Engineer: The target is a C-type lectin domain-containing protein from oysters (Ostreidae): MLIVLCLCLIFSVYSNAERPTSCRNGWIHGGDSCYLIRSMTQDWAGAKVVCDFLGAKLLAIETSKENEFIKNELSTLGANHSGSDKDSHLKYWTSGTDFQTPGTWLWGKDGTLGFSNWAGGQPVTHHCLAIDPLNQNFWVADDCEKSAKFICEIHLASFQESTFG

The starting design is an 87-residue minibinder: LDEELVKKVKSMTIDQIVAAAAEAGRLLLAYIVKKSGGKSEEKAEEIAKNKEKIIAFLKSKLEKGDKELEKFLRELILLKLEIIKSN

Backbone model:
């Protein structure tokens, strides 16, 4: 009984393309988005496919306002994990890469970096964008094969005047 | 943090875990095969396209005691169930 329900529900939810109107339990609401910050670790490719499996995408930081929200949330998590989290030093993967053209960074396939928050001397050498909690949550390029934490993002449904109905 | 869901996922048998995991998207399944089986990306994608092959692969790995794969699959299932319950 439970297995049949799990199979059907997992398939249905994963296939649903509609944006939610509110954040699910365990997700953090900020502006027009919901964010999932979990201690689960993966290399960059693994982080991407886990976010996709959850119906979300790896984080894209498109504005300075979004950047400040994320930095504050990560700082709060760091303050609350005094001495009990062995992985508190690990970085967080985002959707940022320069895979298509080295040196030209994008959020996912098409998202330009209109805003950036690179640590001093970054990006250098590597091709996946991570947030570094040991560097004031500034951005660094890191080895895509390293295990790190990650942040998934899902955009909330918005109502605009162009949507007549 | 939902204790009822955590209990349900911990009590799942290998067959239940495999059945739930086999319904994941092809890209996630290919990733799992590559990381757990040491396969090239091309071979992992070939296995992930075929439901019978992916079920056999996952079942074989879990029956041989691959604790890291088991932990990963249970965590994915738990995350998905939390989504369903919030609906």
């Amino acid at each position: 009984m439970l297995i049949v329900l799990c199979l059907c529900l997992i398939f249905s939810v994963y296939s649903n393309a509609e944006r939610p109107t509110s954040c699910r339990n365990g997700w953090i609401h900020g502006g027009d988005s919901c964010y999932l910050i979990r201690s689960m670790t993966q290399d960059w490719a693994g982080a991407k496919v886990v976010c996709d499996f959850l119906g979300a995408k790896l984080l894209a930081i498109e504005t300075s306002k979004e950047n400040e929200f994320i930095k504050n949330e990560l700082s709060t998590l760091g303050a609350n994990h005094s001495g009990s989290d062995k992985d508190s030093h690990l970085k967080y993967w985002t959707s940022g890469t320069d895979f298509q053209t080295p040196g030209t960074w994008l959020w996912g396939k098409d998202g330009t970096l209109g805003f950036s928050n690179w640590a001093g001397g970054q990006p250098v050498t590597h091709h996946c964008l991570a947030i570094d909690p040991l560097n004031q949550n500034f951005w660094v390029a890191d080895d895509c094969e390293k295990s790190a934490k990650f942040i998934c993002e899902i955009h909330l449904a918005s109502f605009q005047e162009s949507t007549f109905g | 943090l939902d204790e009822e869901l955590v209990k349900k996922v911990k009590s799942m048998t290998i067959d239940q875990i495999v059945a739930a995991a086999a319904e994941a998207g092809r890209l996630l399944l290919a990733y799992i095969v590559k990381k757990s089986g040491g396969k090239s990306e091309e071979k992992a994608e070939e296995i992930a396209k075929n439901k019978e092959k992916i079920i056999a692969f996952l079942k074989s790995k879990l029956e041989k005691g691959d604790k890291e794969l088991e932990k990963f699959l249970r965590e994915l299932i738990l995350l998905k169930l939390e989504i369903i319950k919030s609906n």

Where do they meet?

Analyst: Every structure and binding outcome here is computed, with nothing measured. The site centres on a hydrophobic helical patch, the target's V49, V50, F53 and L54, covered by binder residues including L28, F72, L76 and L79. At the polar edges, the binder's Y31 and K35 reach target D43, and its E75 pairs with target R38.

Engineer: Binder L28 rests against target V49 and F53. Judge L28I: does predicted binding drop?

Analyst: Yes, it drops, and no reliable pose emerges. Isoleucine is just as hydrophobic, but it branches next to the backbone and probably fits this surface less well. The starting design remains the parent.

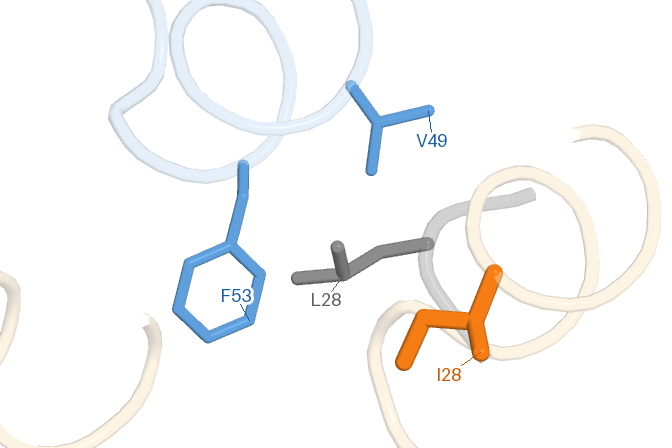
L28I is shown with the old side chain in gray, the new one in orange, and target V49 and F53 in blue. Dashes in these pictures mark polar contacts in a single prediction; the text counts only contacts that most of the models share.

Engineer: Binder L27 only grazes target V49. Is L27P a gain or a loss?

Analyst: A large predicted gain, and this design becomes the parent. Proline also just grazes V49, so contacts don't explain it. Losing leucine near the start of this binder helix may change how the helix settles.

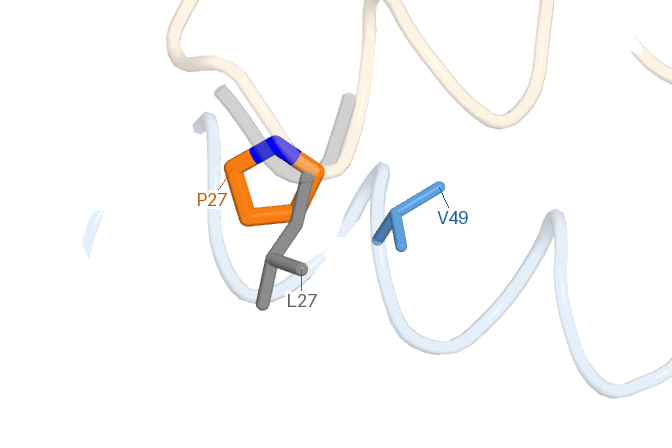
L27P is shown beside target V49.

Engineer: Binder Y31 hydrogen-bonds to target Q42 and D43 and lies against A45, G46 and V49, while binder K35 forms a salt bridge with D43. Would you expect Y31K/K35Y to loosen the hold?

Analyst: Yes, the predicted hold loosens greatly, leaving no dependable pose. The swap probably displaces both the ring and the positive charge from their partners, though their effects can't be separated here.

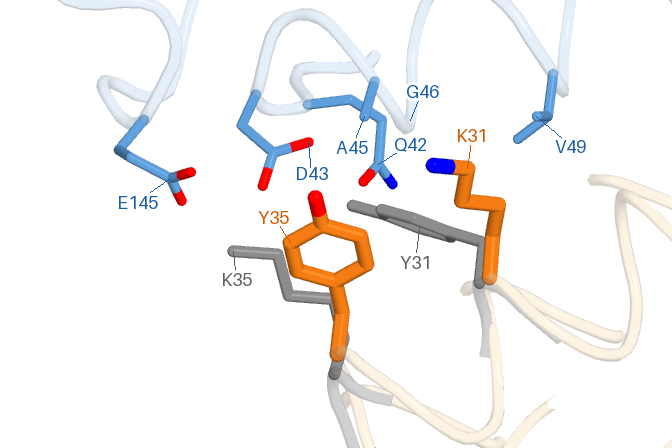
Y31K/K35Y is laid onto the parent's pose near target Q42, D43, A45, G46, V49 and E145.

Engineer: Judge Y31F, which removes only the hydroxyl from that hydrogen-bonding tyrosine: does modelled binding fall?

Analyst: Yes, it falls. Phenylalanine still lies against target Q42, D43, G46 and V49, but the hydrogen bonds and the A45 contact are gone. That suggests the hydroxyl matters at this polar edge.

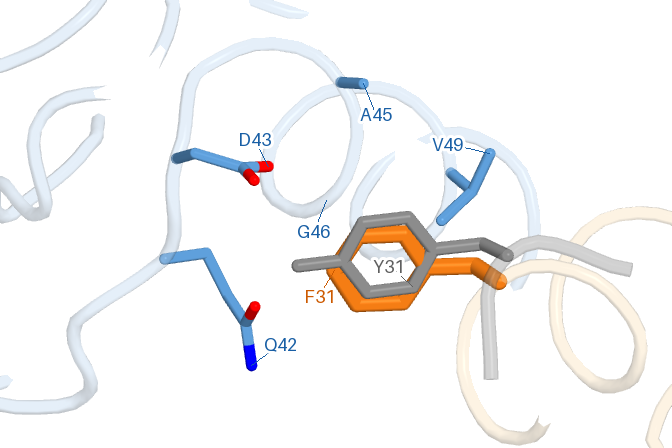
Y31F is shown with target Q42, D43, A45, G46 and V49.

Engineer: Y31T replaces the same ring, which spans target Q42 to V49, with a short side chain bearing a hydroxyl. Gain or loss?

Analyst: A large predicted loss, with no trustworthy placement of the binder. Threonine is probably too short to reach the hydrogen-bond partners or cover target G46.

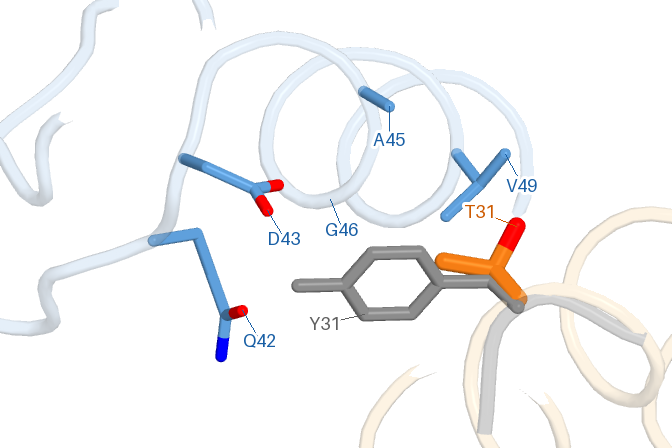
Y31T is laid onto the parent's pose beside target Q42, D43, A45, G46 and V49.

Engineer: Binder S36 has no consistent contact with the target. Would you expect S36F to loosen the hold?

Analyst: No, it is predicted to tighten it, and S36F joins L27P in the parent. Phenylalanine finds no steady partner either, although binder L76 now meets target M40. Any benefit may be indirect.

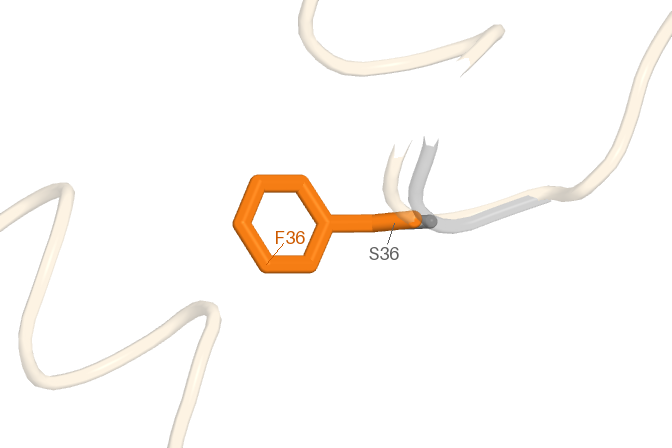
S36F is shown with the old binder laid onto the new pose and no target residue close enough to draw.

Engineer: In this parent, binder A24 touches target F11, and binder L76 touches M40, V50 and F53. Judge A24F/L76V: does binding drop?

Analyst: No, predicted binding climbs, and both mutations carry forward. F24 and V76 both meet target F53, and binder S86 picks up target N25. A larger side chain on one helix and a smaller one on another may fit around F53 better, but neither can be credited alone.

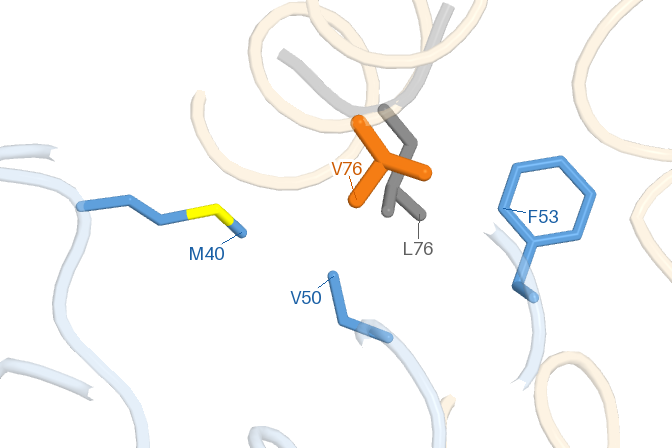
L76V is shown with target M40, V50 and F53.

Engineer: Binder I84 now has no steady partner, and the terminal N87 brushes target R24. Is I84K/N87Y a gain or a loss?

Analyst: Neither; the prediction is a wash, so the parent stays. Y87 leans on R24, K84 finds nothing lasting, and binder E23 loses its contact with target F11. Those changes may offset each other.

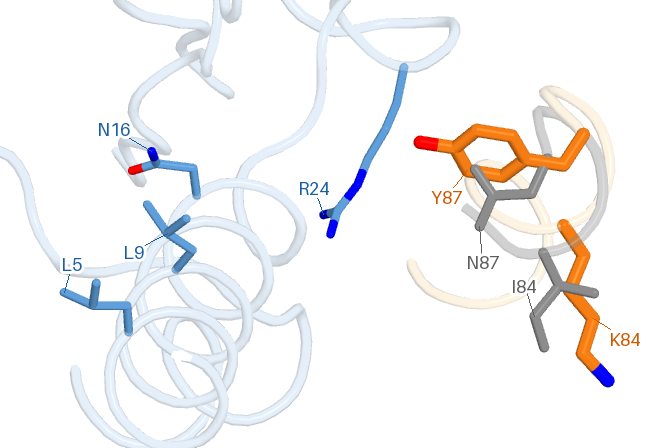
I84K/N87Y is shown with target L5, L9, N16 and R24.

Engineer: Binder S60 makes no regular contact, while S86 sits against target R24 and N25. Would you expect S60R/S86D to loosen the hold?

Analyst: No, the computed hold is about the same, and neither mutation is kept. D86 retains both contacts and hydrogen-bonds to the N25 backbone, R60 stays unengaged, and binder E23 leaves target F11. A hydrogen bond at the rim may add little because water competes for it.

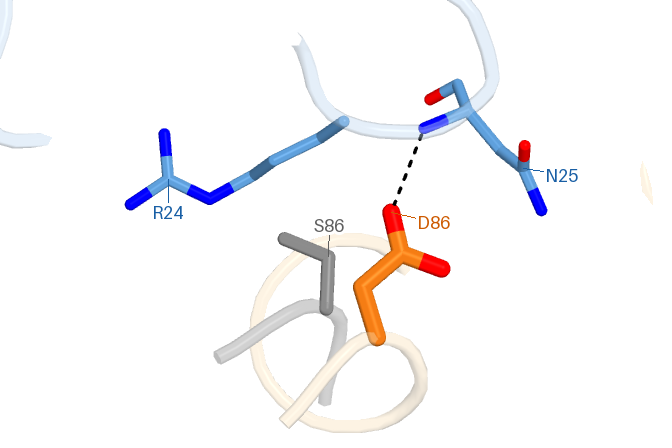
S86D is shown with target R24 and N25.

Engineer: Binder V76 contacts target F53, and binder L79 contacts R38 and L54. Judge V76Q/L79I: does predicted binding drop?

Analyst: Yes, sharply, and the pose becomes uncertain. Glutamine brings a polar amide to a hydrophobic patch, while isoleucine changes the shape offered to L54. Either or both could be responsible.

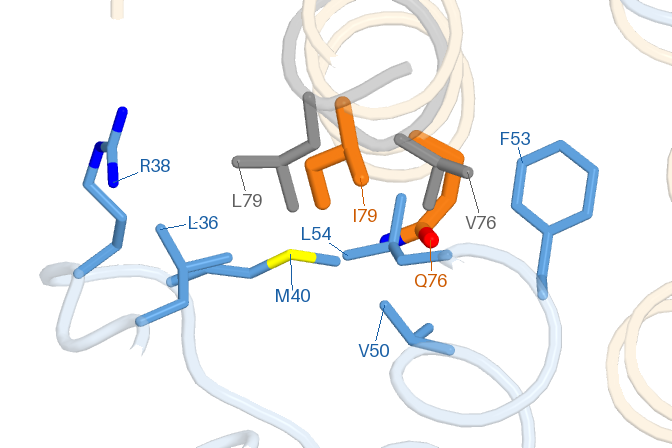
V76Q/L79I is laid onto the parent's pose near target L36, R38, M40, V50, F53 and L54.

Engineer: Binder M12 has no stable contact, and A20 skims target L7. Is M12F/A20G a gain or a loss?

Analyst: Seemingly a wash in the predictions, leaving the parent in place. F12 reaches target L7, G20 skims L7 and F11, and binder L81 gains F11. Extra contact with the target's N-terminal helix appears to count for little.

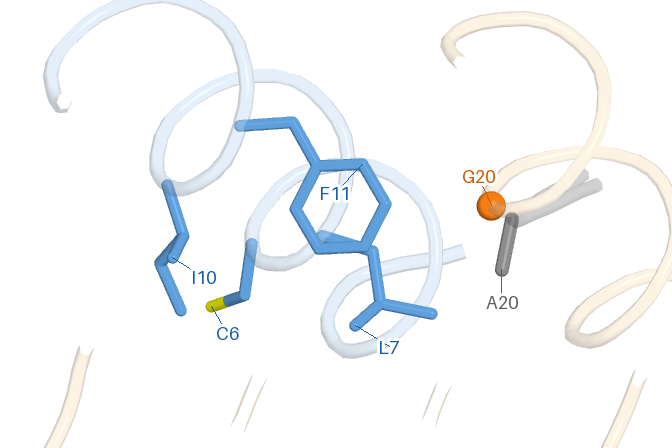
A20G is shown with target C6, L7, I10 and F11.

Engineer: V76W enlarges the binder valine that touches target F53. Would you expect it to loosen the hold?

Analyst: Yes, the modelled hold is far weaker, with no convincing pose. Leucine and valine both fit here, so tryptophan is probably too bulky for the space.

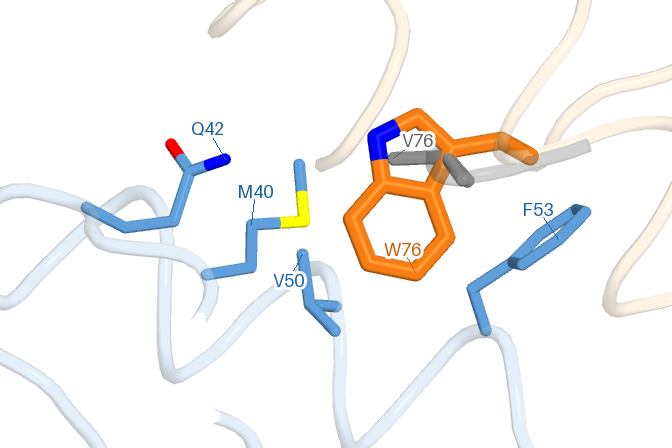
V76W is shown with target M40, Q42, V50 and F53.

Engineer: Binder Q16 rests on target I3. Judge Q16E: does binding drop?

Analyst: No, predicted binding holds steady, and the parent is retained. Glutamate gives up I3 and only brushes target V4, suggesting that the I3 contact is dispensable.

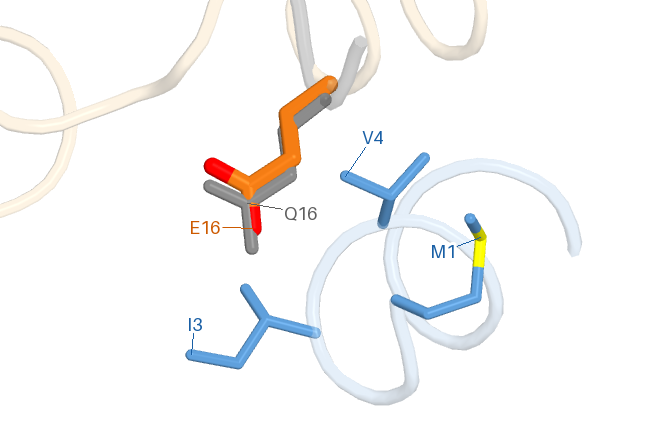
Q16E is shown with target M1, I3 and V4.

Engineer: Q16M/F36D changes that same neighbour of target I3, along with binder F36, which lightly touches target Q42 in this parent. Gain or loss?

Analyst: A predicted loss. Neither new residue keeps a steady contact. Binder K80 gains a hydrogen bond to the target's F53 backbone, but binder E23 and S86 lose target F11 and N25, respectively. Since position 16 tolerates glutamate and S36F helps alone, F36D is the likelier cause, though it isn't isolated.

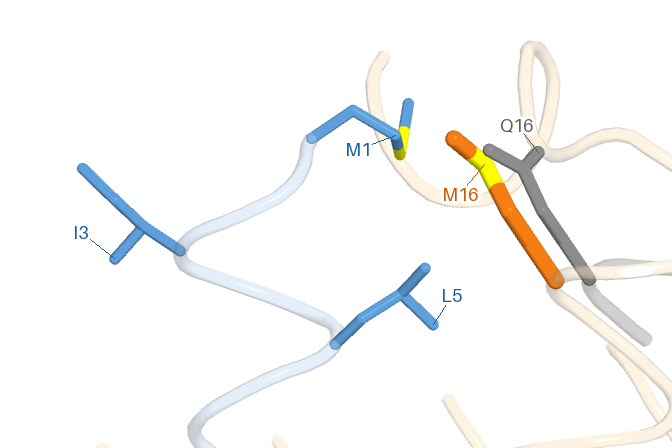
Q16M is shown with target M1, I3 and L5.

Engineer: Binder P27 grazes target V49, and binder K80 lies along F53 and L54. Would you expect P27D/K80M to loosen the hold?

Analyst: No, the predicted hold is essentially unchanged, and so is the parent. D27 still grazes V49, M80 meets target C8, F11 and F53, and binder E23 loses F11. Proline and aspartate both suit the start of a helix, which might explain why either serves, although K80M could mask a cost.

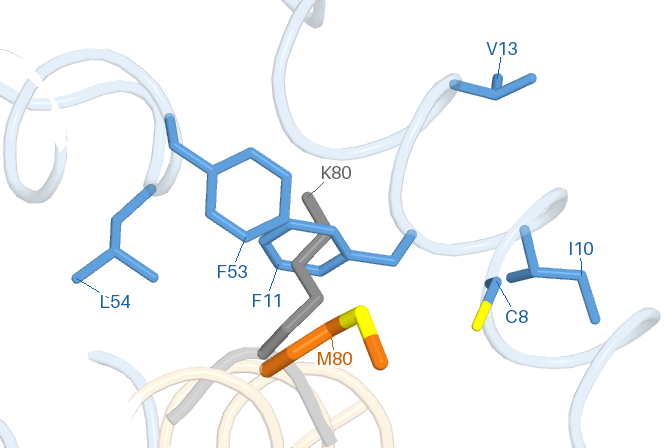
K80M is shown with target C8, I10, F11, V13, F53 and L54.

Engineer: Binder G25 sits in a loop without a lasting target contact. Judge G25K: does binding fall?

Analyst: No, computed binding stays about level, and the mutation isn't carried forward. Lysine reaches target F53, probably with the hydrocarbon part of its flexible side chain, but brings no clear benefit.

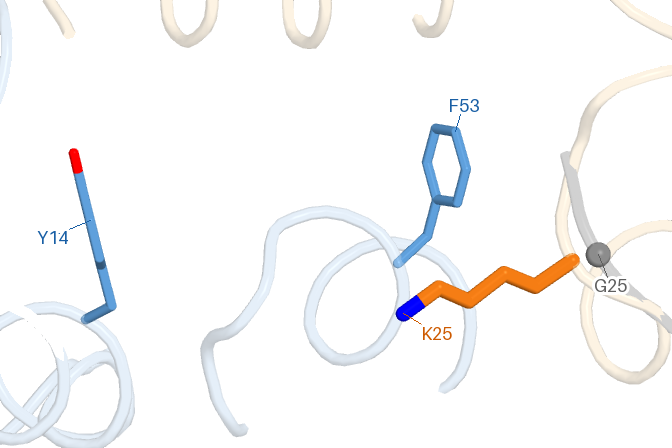
G25K is shown with target Y14 and F53.

Engineer: F24V/G25V replaces that unengaged glycine and the binder ring resting on target F53. Gain or loss?

Analyst: A large predicted loss. Both valines touch F53, but the pose shifts, with binder E23 losing target F11 and binder S86 losing target R24. Position 25 accepts lysine, so glycine isn't essential. Valine's branching may strain the loop, losing the ring may spoil the fit, or both.

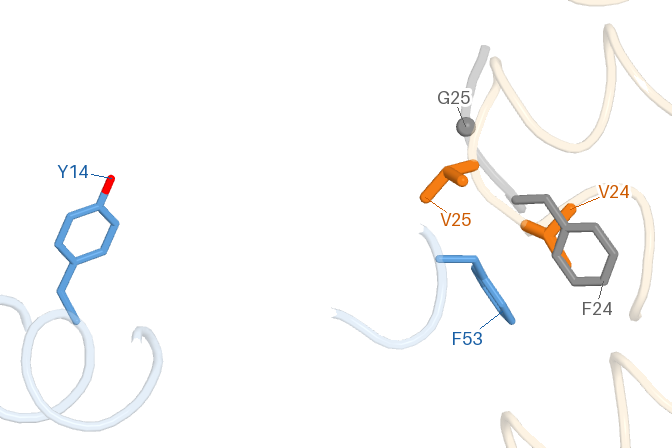
F24V/G25V is shown with target Y14 and F53.

Engineer: K8, in the binder's first helix, has no regular target partner. Would you expect K8Y to loosen the hold?

Analyst: No, the expected hold is much the same, so the parent stands. Y8 lies against target I3 and L7, while target R24 gains a hydrogen bond from binder N87 and loses binder S86. Again, touching the target's N-terminal helix seems to add little.

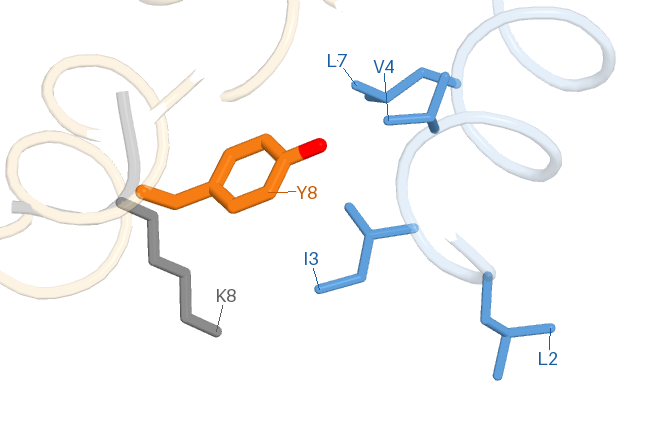
K8Y is shown with target L2, I3, V4 and L7.

Engineer: Which design ranks highest overall?

Analyst: A24F/L27P/S36F/L76V, which has a confidently modelled interface and is predicted to bind far better than the start: LDEELVKKVKSMTIDQIVAAAAEFGRPLLAYIVKKFGGKSEEKAEEIAKNKEKIIAFLKSKLEKGDKELEKFLREVILLKLEIIKSN

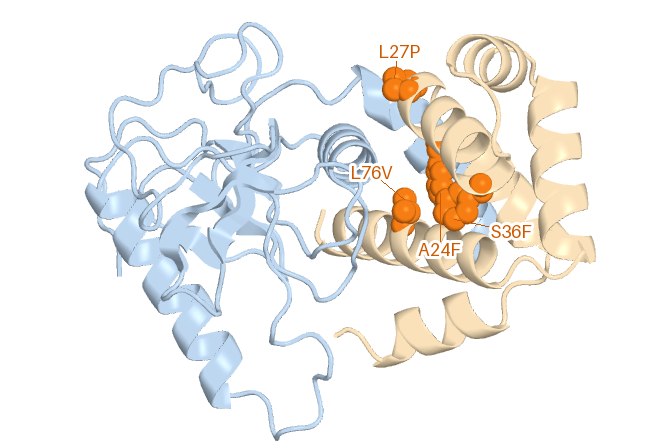
The whole final complex is shown with the target in pale blue, the binder in pale orange, and side chains that differ from the start as orange spheres.

Engineer: What does this target want from a binder?

Analyst: The predictions favor closely fitted hydrophobic cover over target V49, V50, F53 and L54. On the binder, that means leucine at 28 and phenylalanine at 24 paired with valine at 76. F72, L79, K80 and I83 complete the cover, though none is varied alone. At the polar edges, they favor tyrosine at 31, with both ring and hydroxyl, and the best model pairs binder K35 and E82 with target D43 and R38. They also favor proline over leucine at binder position 27 and phenylalanine at 36, despite little direct contact.

They disfavor isoleucine at 28, phenylalanine or threonine at 31, and tryptophan's bulk at 76, along with the combinations Y31K/K35Y, V76Q/L79I, Q16M/F36D and F24V/G25V. Added contacts with the target's N-terminal helix or its R24 and N25 loop bring no clear predicted gain in the designs that mutate the rim, so the fit of the central side chains appears to matter more.